An arginine on one of the target's helices marks this site: in the starting model, it meets both the backbone of a binder loop and a neighboring glutamate. The target is a putative N-acetyltransferase of the MSMEG_0567 N-terminal domain family from Desulfitobacteriaceae, possibly a single domain of that protein, and the binder is a helical minibinder of 79 residues. All structures and binding outcomes here come from computation, and none has been measured.

Target sequence: MAKYELKVAESREEIKQYEEVRRAVFVNEQGIFNEDDSDDYDTIAVPIIAVEAESGRVAGVVRCYPIENGDWVGGRLAVLPEFRGRLGALLVRKAMEEVQGRGCRIFYAHIQEQNVKFFERLGWSLTGKSSVFSNVVHYDMKVVF

Starting binder: GVPEIAAILDELIRLSKDPTPENLKKQQEYFKKYFIAMKNLPMEELSEEDFKAIQRSRKILTKLEKEFGIELDEQKRRQ

Folding the sequences together gives this model.
Amino acid sequence: MAKYELKVAESREEIKQYEEVRRAVFVNEQGIFNEDDSDDYDTIAVPIIAVEAESGRVAGVVRCYPIENGDWVGGRLAVLPEFRGRLGALLVRKAMEEVQGRGCRIFYAHIQEQNVKFFERLGWSLTGKSSVFSNVVHYDMKVVF
Amino acid sequence: GVPEIAAILDELIRLSKDPTPENLKKQQEYFKKYFIAMKNLPMEELSEEDFKAIQRSRKILTKLEKEFGIELDEQKRRQ
């Protein structure tokens, strides 16, 4: 069974691989973004990576960033196809730990419908709000600490 | 460059210590300046020392954003 080290990306190589995983999933695989999935929130975001112990490769990523009132937003959860399985849950739990340690009250995310049950199993709840992005419905979900 | 980003951050820190309505407006302007300077920064060309300095400045900005909240372009943050 693959072992992962989950951490905040800090080195130049870690940040490069973090960006490459996002691009591989959101630009190349899903086609949600044209050329680049970066935005202004990346300047303040905490970039979290999962490093596969055997290869040293970054296998998956997630980000989180603060908003007003001590609340945080998570996003850009991406796992390379060859590492899919339980890694998504590990990344979400790591993001929850990181924001909780940083004083987060409420942690929000915009979740595609197919992932709502997955997030509910991790302790997240629907807020009742939804939105459409790239013709896909997203549901606001939260976890309260 | 790196000196410009450091100067912008120093001003943001100074403004955060006296959060009058006027200074909060100035702070929003300097957040915008910080984001622009970061977008223009050739990250791949930075020395390791400058790269680490930039990463430290980002951590400080994240703490300031947590405290003061900046309206960013929400269209790009979805997914």

Each mutant is made from, and compared with, the current lead, meaning the best design so far. Mutations always refer to the binder.

Lys66, on binder helix 3, rests against target Pro66 and hydrogen-bonds to the backbone of target Arg102. What does K66A do?

Result: The mutation is predicted to be advantageous, and the mutant becomes the current lead. Ala66 keeps the proline contact but gives up the hydrogen bond. A small, helix-friendly side chain may suit this nonpolar ring better than a long, charged one.

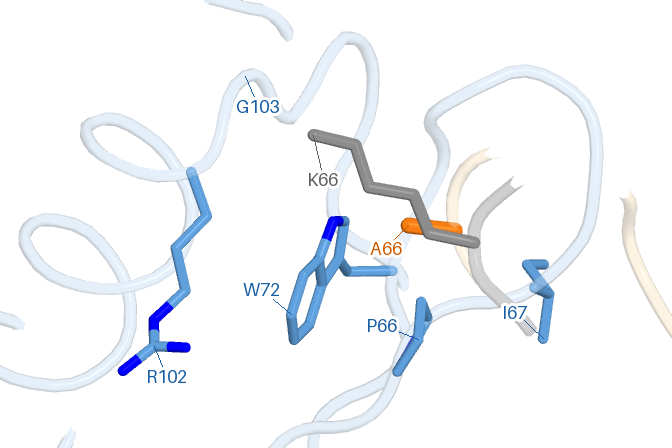
K66A near target Pro66, Trp72 and Arg102, with the old side chain gray, the new one orange and target residues blue. These views use one predicted model apiece and draw its polar contacts as dashes; the text goes by what most predictions agree on, which may be fewer bonds.

Binder Met43 sits in the loop before helix 3, its backbone hydrogen-bonded to target Arg12. How does M43D fare?

Result: It is disfavored by the calculation and dropped. Asp43 keeps the backbone bond but forms no salt bridge with the arginine. Elsewhere, binder Phe51 loses target Ile15 and binder Arg58 loses its bond to target Thr43, which may outweigh a new backbone bond from binder Gln79 to target Arg76.

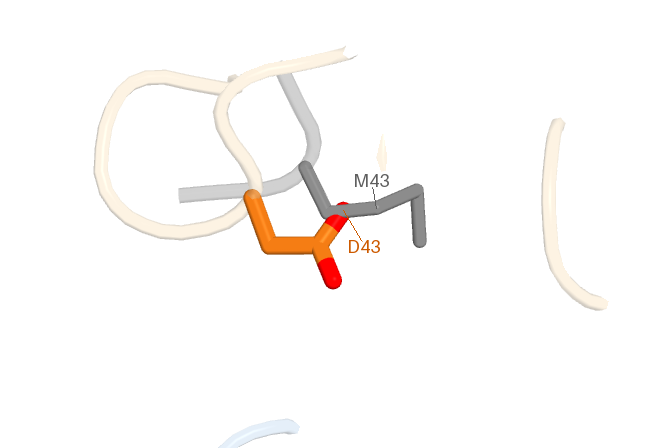
M43D, with no target residue close enough to be drawn.

At the end of helix 3, binder Arg78 lies against target Phe33 and Phe133, and its backbone bonds to target Arg76. What follows from R78K?

Result: The swap is predicted to be tolerated, without gain, so the current lead stays. Lys78 has no lasting contact with the target, suggesting that the arginine's contacts contribute little.

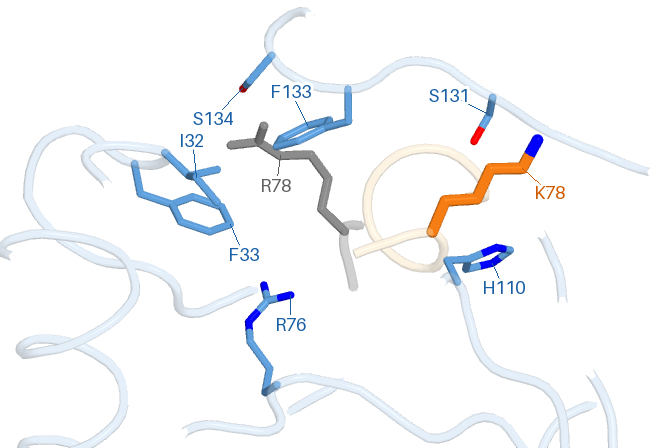
R78K with target Phe33, Arg76 and Phe133.

Binder Asp73, on helix 3, makes no consistent contact with the target. Does D73S matter?

Result: The calculation is indifferent, and the mutation is not kept. Ser73 also stays out of contact, so there is probably little to gain or lose in this pose.

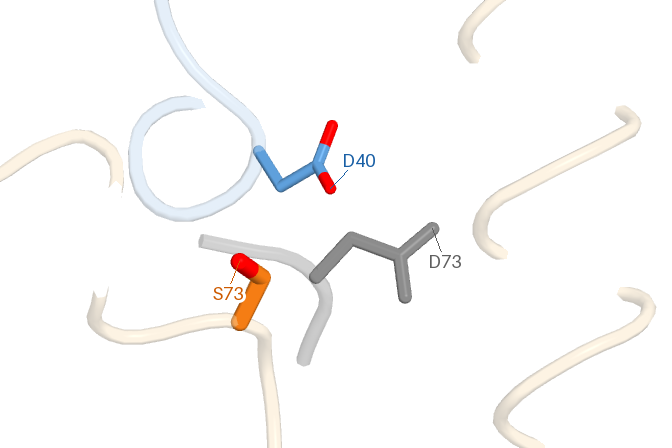
D73S with target Asp40.

From helix 3, binder Arg58 hydrogen-bonds to the backbone of target Asp42 and Thr43. What happens with R58F?

Result: It is predicted to be severely damaging and is discarded. The binder can no longer be placed on the target with confidence. A likely reason is that phenylalanine cannot donate hydrogen bonds to backbone carbonyls as arginine does.

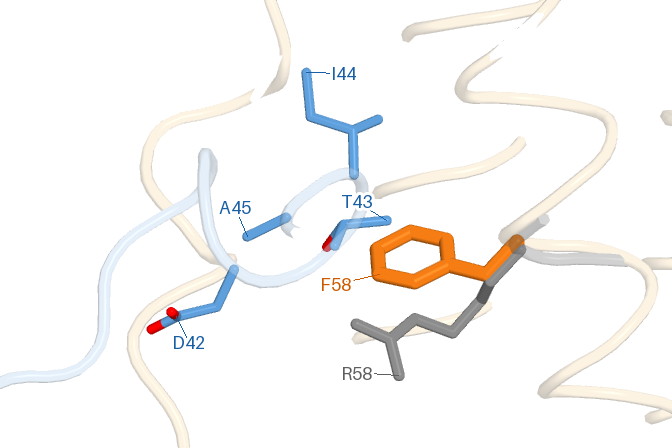
R58F laid onto the earlier design's pose, with target Asp42, Thr43, Ile44 and Ala45.

Binder Leu72, on helix 3, leans on target Tyr41. How does L72K compare with the current lead?

Result: It is predicted to be harmless but no better, and leucine stays. The pose shifts, leaving Lys72 just grazing target Glu68. The contact with the tyrosine appears dispensable.

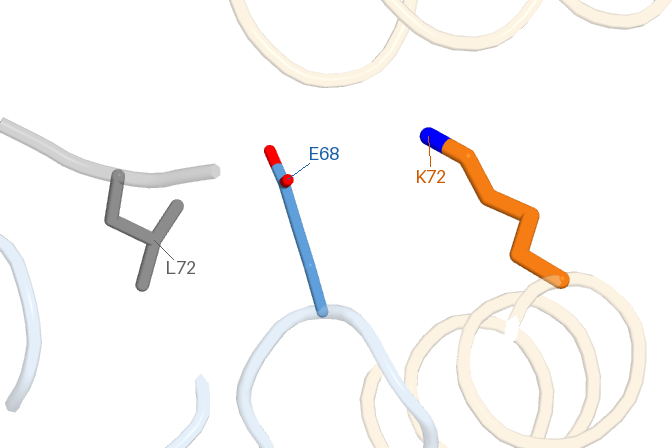
L72K with target Glu68, the old binder laid onto the new pose.

Ser47, in the binder's loop, only brushes target Arg12. What is the effect of S47Y?

Result: This mutation is predicted to be harmful and is set aside. Tyr47 engages the arginine no more than serine does. Binder Lys39 moves its salt bridge from target Asp40 to Asp36, binder Phe35 picks up target Asp39, and binder Arg58 loses its bond to target Thr43. The cost may lie in these indirect changes.

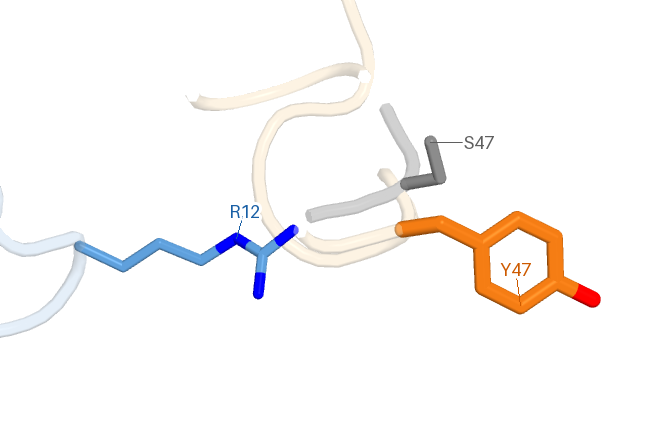
S47Y with target Arg12.

Binder Arg58 still bonds to the backbone of target Asp42 and Thr43 in the current lead. What does R58E do?

Result: The calculation strongly disfavors it and finds no reliable pose, so arginine stays. Glutamate is polar, but like phenylalanine it lacks a side-chain donor, which could explain both outcomes. Its charge may also be repelled by this acidic stretch of the target.

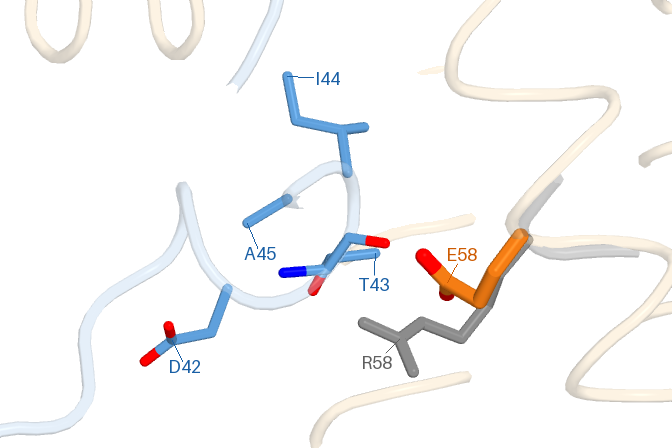
R58E laid onto the earlier design's pose, with target Asp42, Thr43, Ile44 and Ala45.

Binder Gly69, within helix 3, makes only glancing contact with target Glu68. How does G69L fare?

Result: It is predicted to be highly advantageous and is carried forward. Leu69 settles against target Ile67 and Glu68, and the pose shifts: binder Thr62 meets target Trp72, binder Ile70 meets target Gly70, and binder Leu72 leaves target Tyr41. Leucine probably covers strand surface that glycine cannot reach, and may also steady the helix.

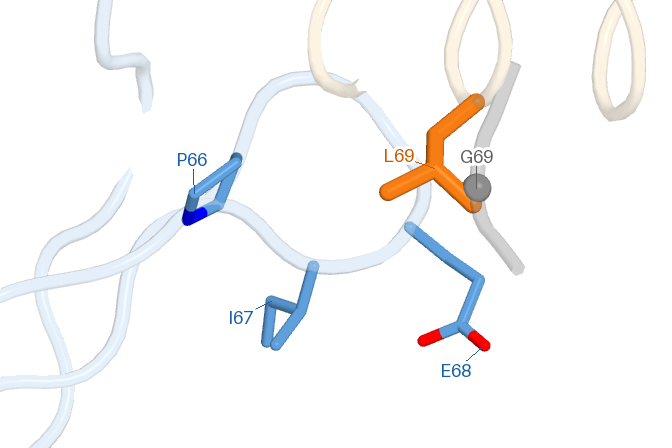
G69L with target Pro66, Ile67 and Glu68.

Binder Asn40, on helix 2, has no regular partner on the target. What comes of N40A?

Result: The mutation is predicted to be tolerated, with no benefit, and is not adopted. Ala40 has no partner either, consistent with a position outside the interface.

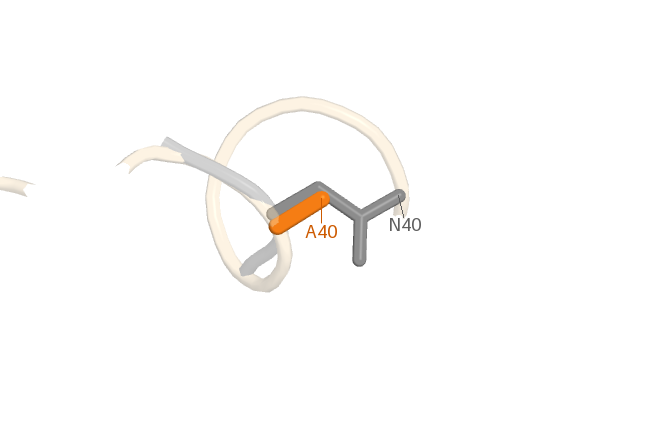
N40A, with no target residue near enough to show.

The backbone of binder loop residue Leu46 bonds to target Arg12, while binder Ala66 touches target Pro66. What do L46A and A66S do together?

Result: The pair is predicted to be very harmful, and the current lead stands. Both contacts survive, so they do not explain the loss. Leucine may support the loop from within, or serine may suit the helix poorly, but neither mutation is tested alone.

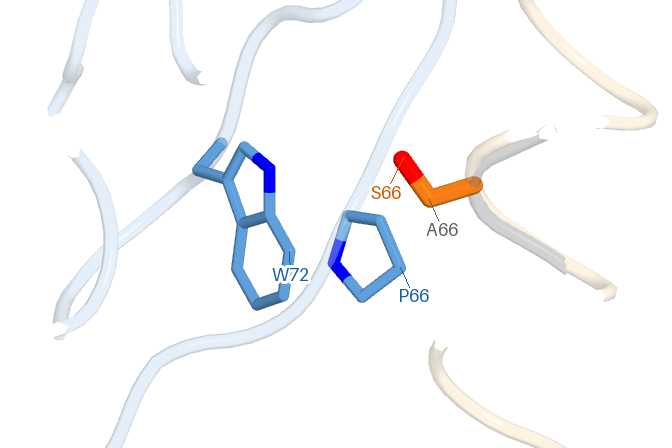
A66S with target Pro66 and Trp72.

Early in helix 3, binder Phe51 lies across target Ser11, Arg12 and Ile15. What does F51V change?

Result: It is strongly disfavored by the calculation and rejected, with no trustworthy placement of the binder. Valine is hydrophobic too, but is presumably too short to cover the patch that the aromatic ring spans.

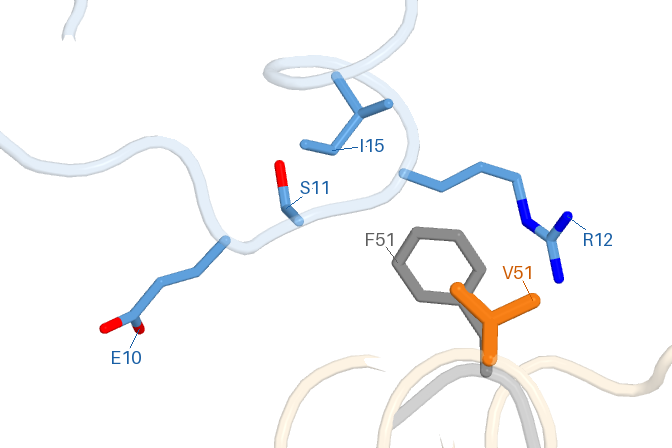
F51V laid onto the earlier design's pose, with target Ser11, Arg12 and Ile15.

Binder Phe35, on helix 2, contacts target Thr43 and Ile44, and binder Glu65, on helix 3, contacts target Pro66. How does a mutant with F35T and E65A fare?

Result: The combination is predicted to be helpful, and both mutations are kept. Thr35 sits against target Asp40 and Thr43, and Ala65 against target Ile44. Binder Gln55 gains a bond to the backbone of target Glu10. Binder Leu61 reaches target Thr43 as binder Met38 and Arg58 let go of it, and binder Thr62 leaves target Pro66. Smaller side chains may let the helices seat more comfortably, though neither mutation can be credited alone.

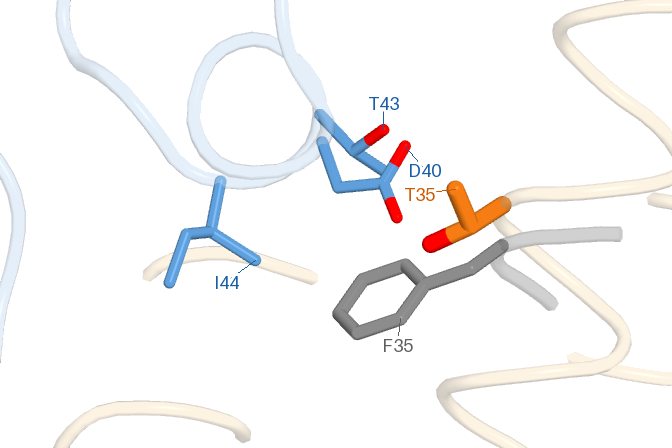
F35T with target Asp40, Thr43 and Ile44.

In the current lead, binder Asp73 rests against target Asn69. What does D73S do in this setting?

Result: It is favored by the calculation and joins the current lead. Ser73 keeps the contact and hydrogen-bonds to the asparagine's backbone and side chain, while the backbone of binder Ser47 bonds to target Arg12. The same mutation is neutral in the earlier pose, probably because serine has no partner there.

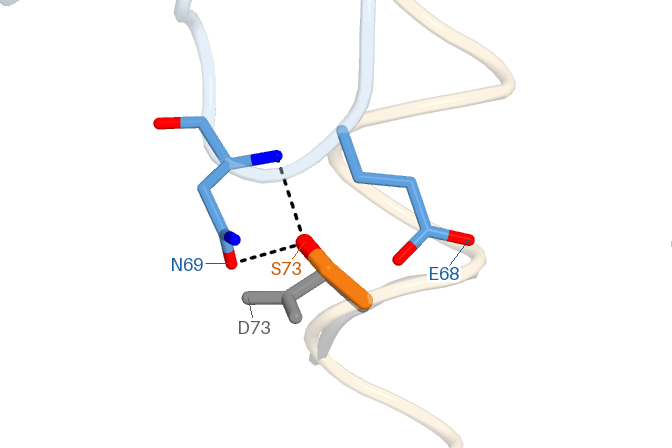
D73S with target Glu68 and Asn69.

Binder Thr62, on helix 3, bonds to the backbone of target Ile44 and nestles against that residue and target Trp72. What is the outcome of T62I?

Result: It is predicted to be harmless but brings no gain, so threonine stays. Ile62 touches target Ile44 and Val46 without the hydrogen bond. Binder Arg58 regains its bond to target Thr43, and binder Lys59 loses its packing against target Glu10. The gains and losses plausibly cancel.

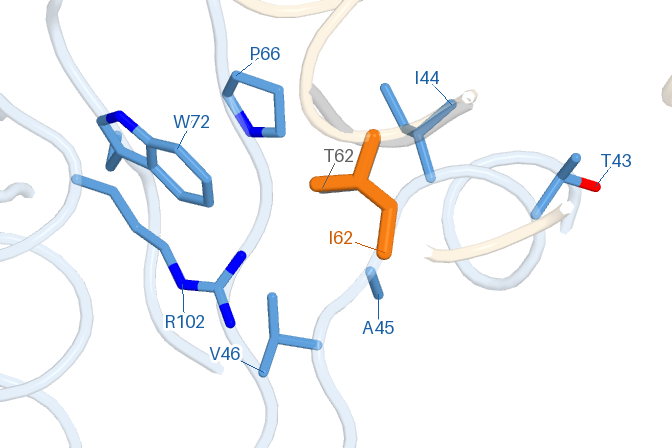
T62I with target Ile44, Val46 and Trp72.

Binder Thr35 touches target Asp40 and Thr43, and binder Ala66 touches target Pro66. What follows from T35A together with A66P?

Result: The pair is predicted to be severely damaging and is dropped. Ala35 retains only target Thr43, and the new proline meets target Pro66 and Ile67. The pose shifts, bringing binder Phe31 onto target Thr43 and Ile44 but breaking, among other contacts, the salt bridge from binder Lys39 to target Asp40. Proline lacks a backbone NH and may distort helix 3, though T35A could share the blame.

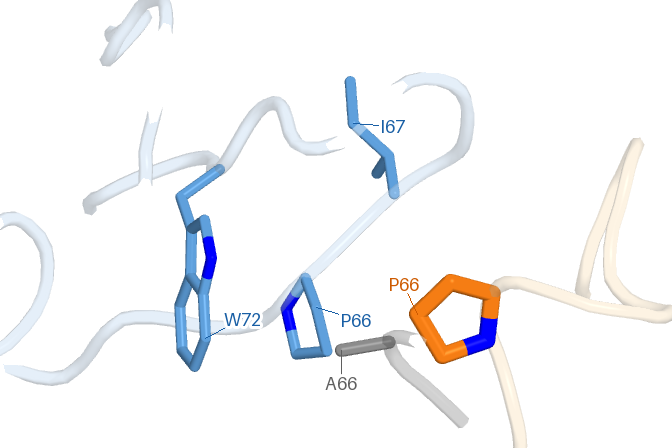
A66P with target Pro66, Ile67 and Trp72.

Neither binder Leu9, on helix 1, nor binder Ser57, on helix 3, stays in touch with the target. What do L9V and S57L do?

Result: Together they are predicted to be tolerated, with no improvement, and neither is kept. Both positions remain out of contact, and binder Leu61 parts from target Thr43 at no evident cost.

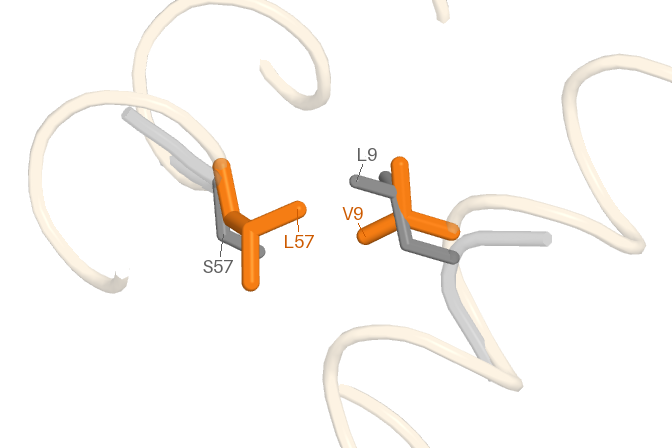
L9V and S57L, with no target residue close enough to be drawn.

The best design overall carries F35T, E65A, A66 from K66A, G69L and D73S, and the calculation strongly favors it over the start, with a confidently modelled interface.

Final binder: GVPEIAAILDELIRLSKDPTPENLKKQQEYFKKYTIAMKNLPMEELSEEDFKAIQRSRKILTKLAAEFLIELSEQKRRQ

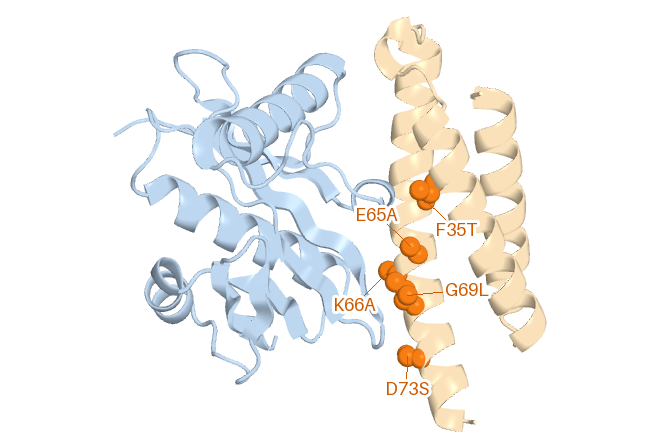
The whole final complex, with the target pale blue, the binder pale orange and side chains that differ from the start as orange spheres.

The predictions favor a binder that lays helix 3 across the site with two anchors. Position 51 appears to need a large hydrophobic side chain, here phenylalanine, over target Ser11, Arg12 and Ile15. Position 58 appears to need a long hydrogen-bond donor, here arginine, reaching the backbone at target Asp42. The favored design also holds target Arg12 with its loop backbone and Glu48, and pairs its Lys39 and Lys59 with target Asp40 and Glu10, though these charged binder residues are never mutated.

Along the target's stretch from Pro66 to Asn69, the predictions favor alanine at binder position 66, leucine at 69 and, once the pose brings it within reach, serine at 73. Threonine at binder position 35 and alanine at 65 are favored as a pair beside target Thr43 and Ile44, while binder position 62 accepts threonine or isoleucine. In the binder, the predictions argue against shrinking Phe51, removing the donor at 58, and placing aspartate at 43 or tyrosine at 47. Serine and proline at 66 also call for caution, although each is disfavored only alongside a second mutation.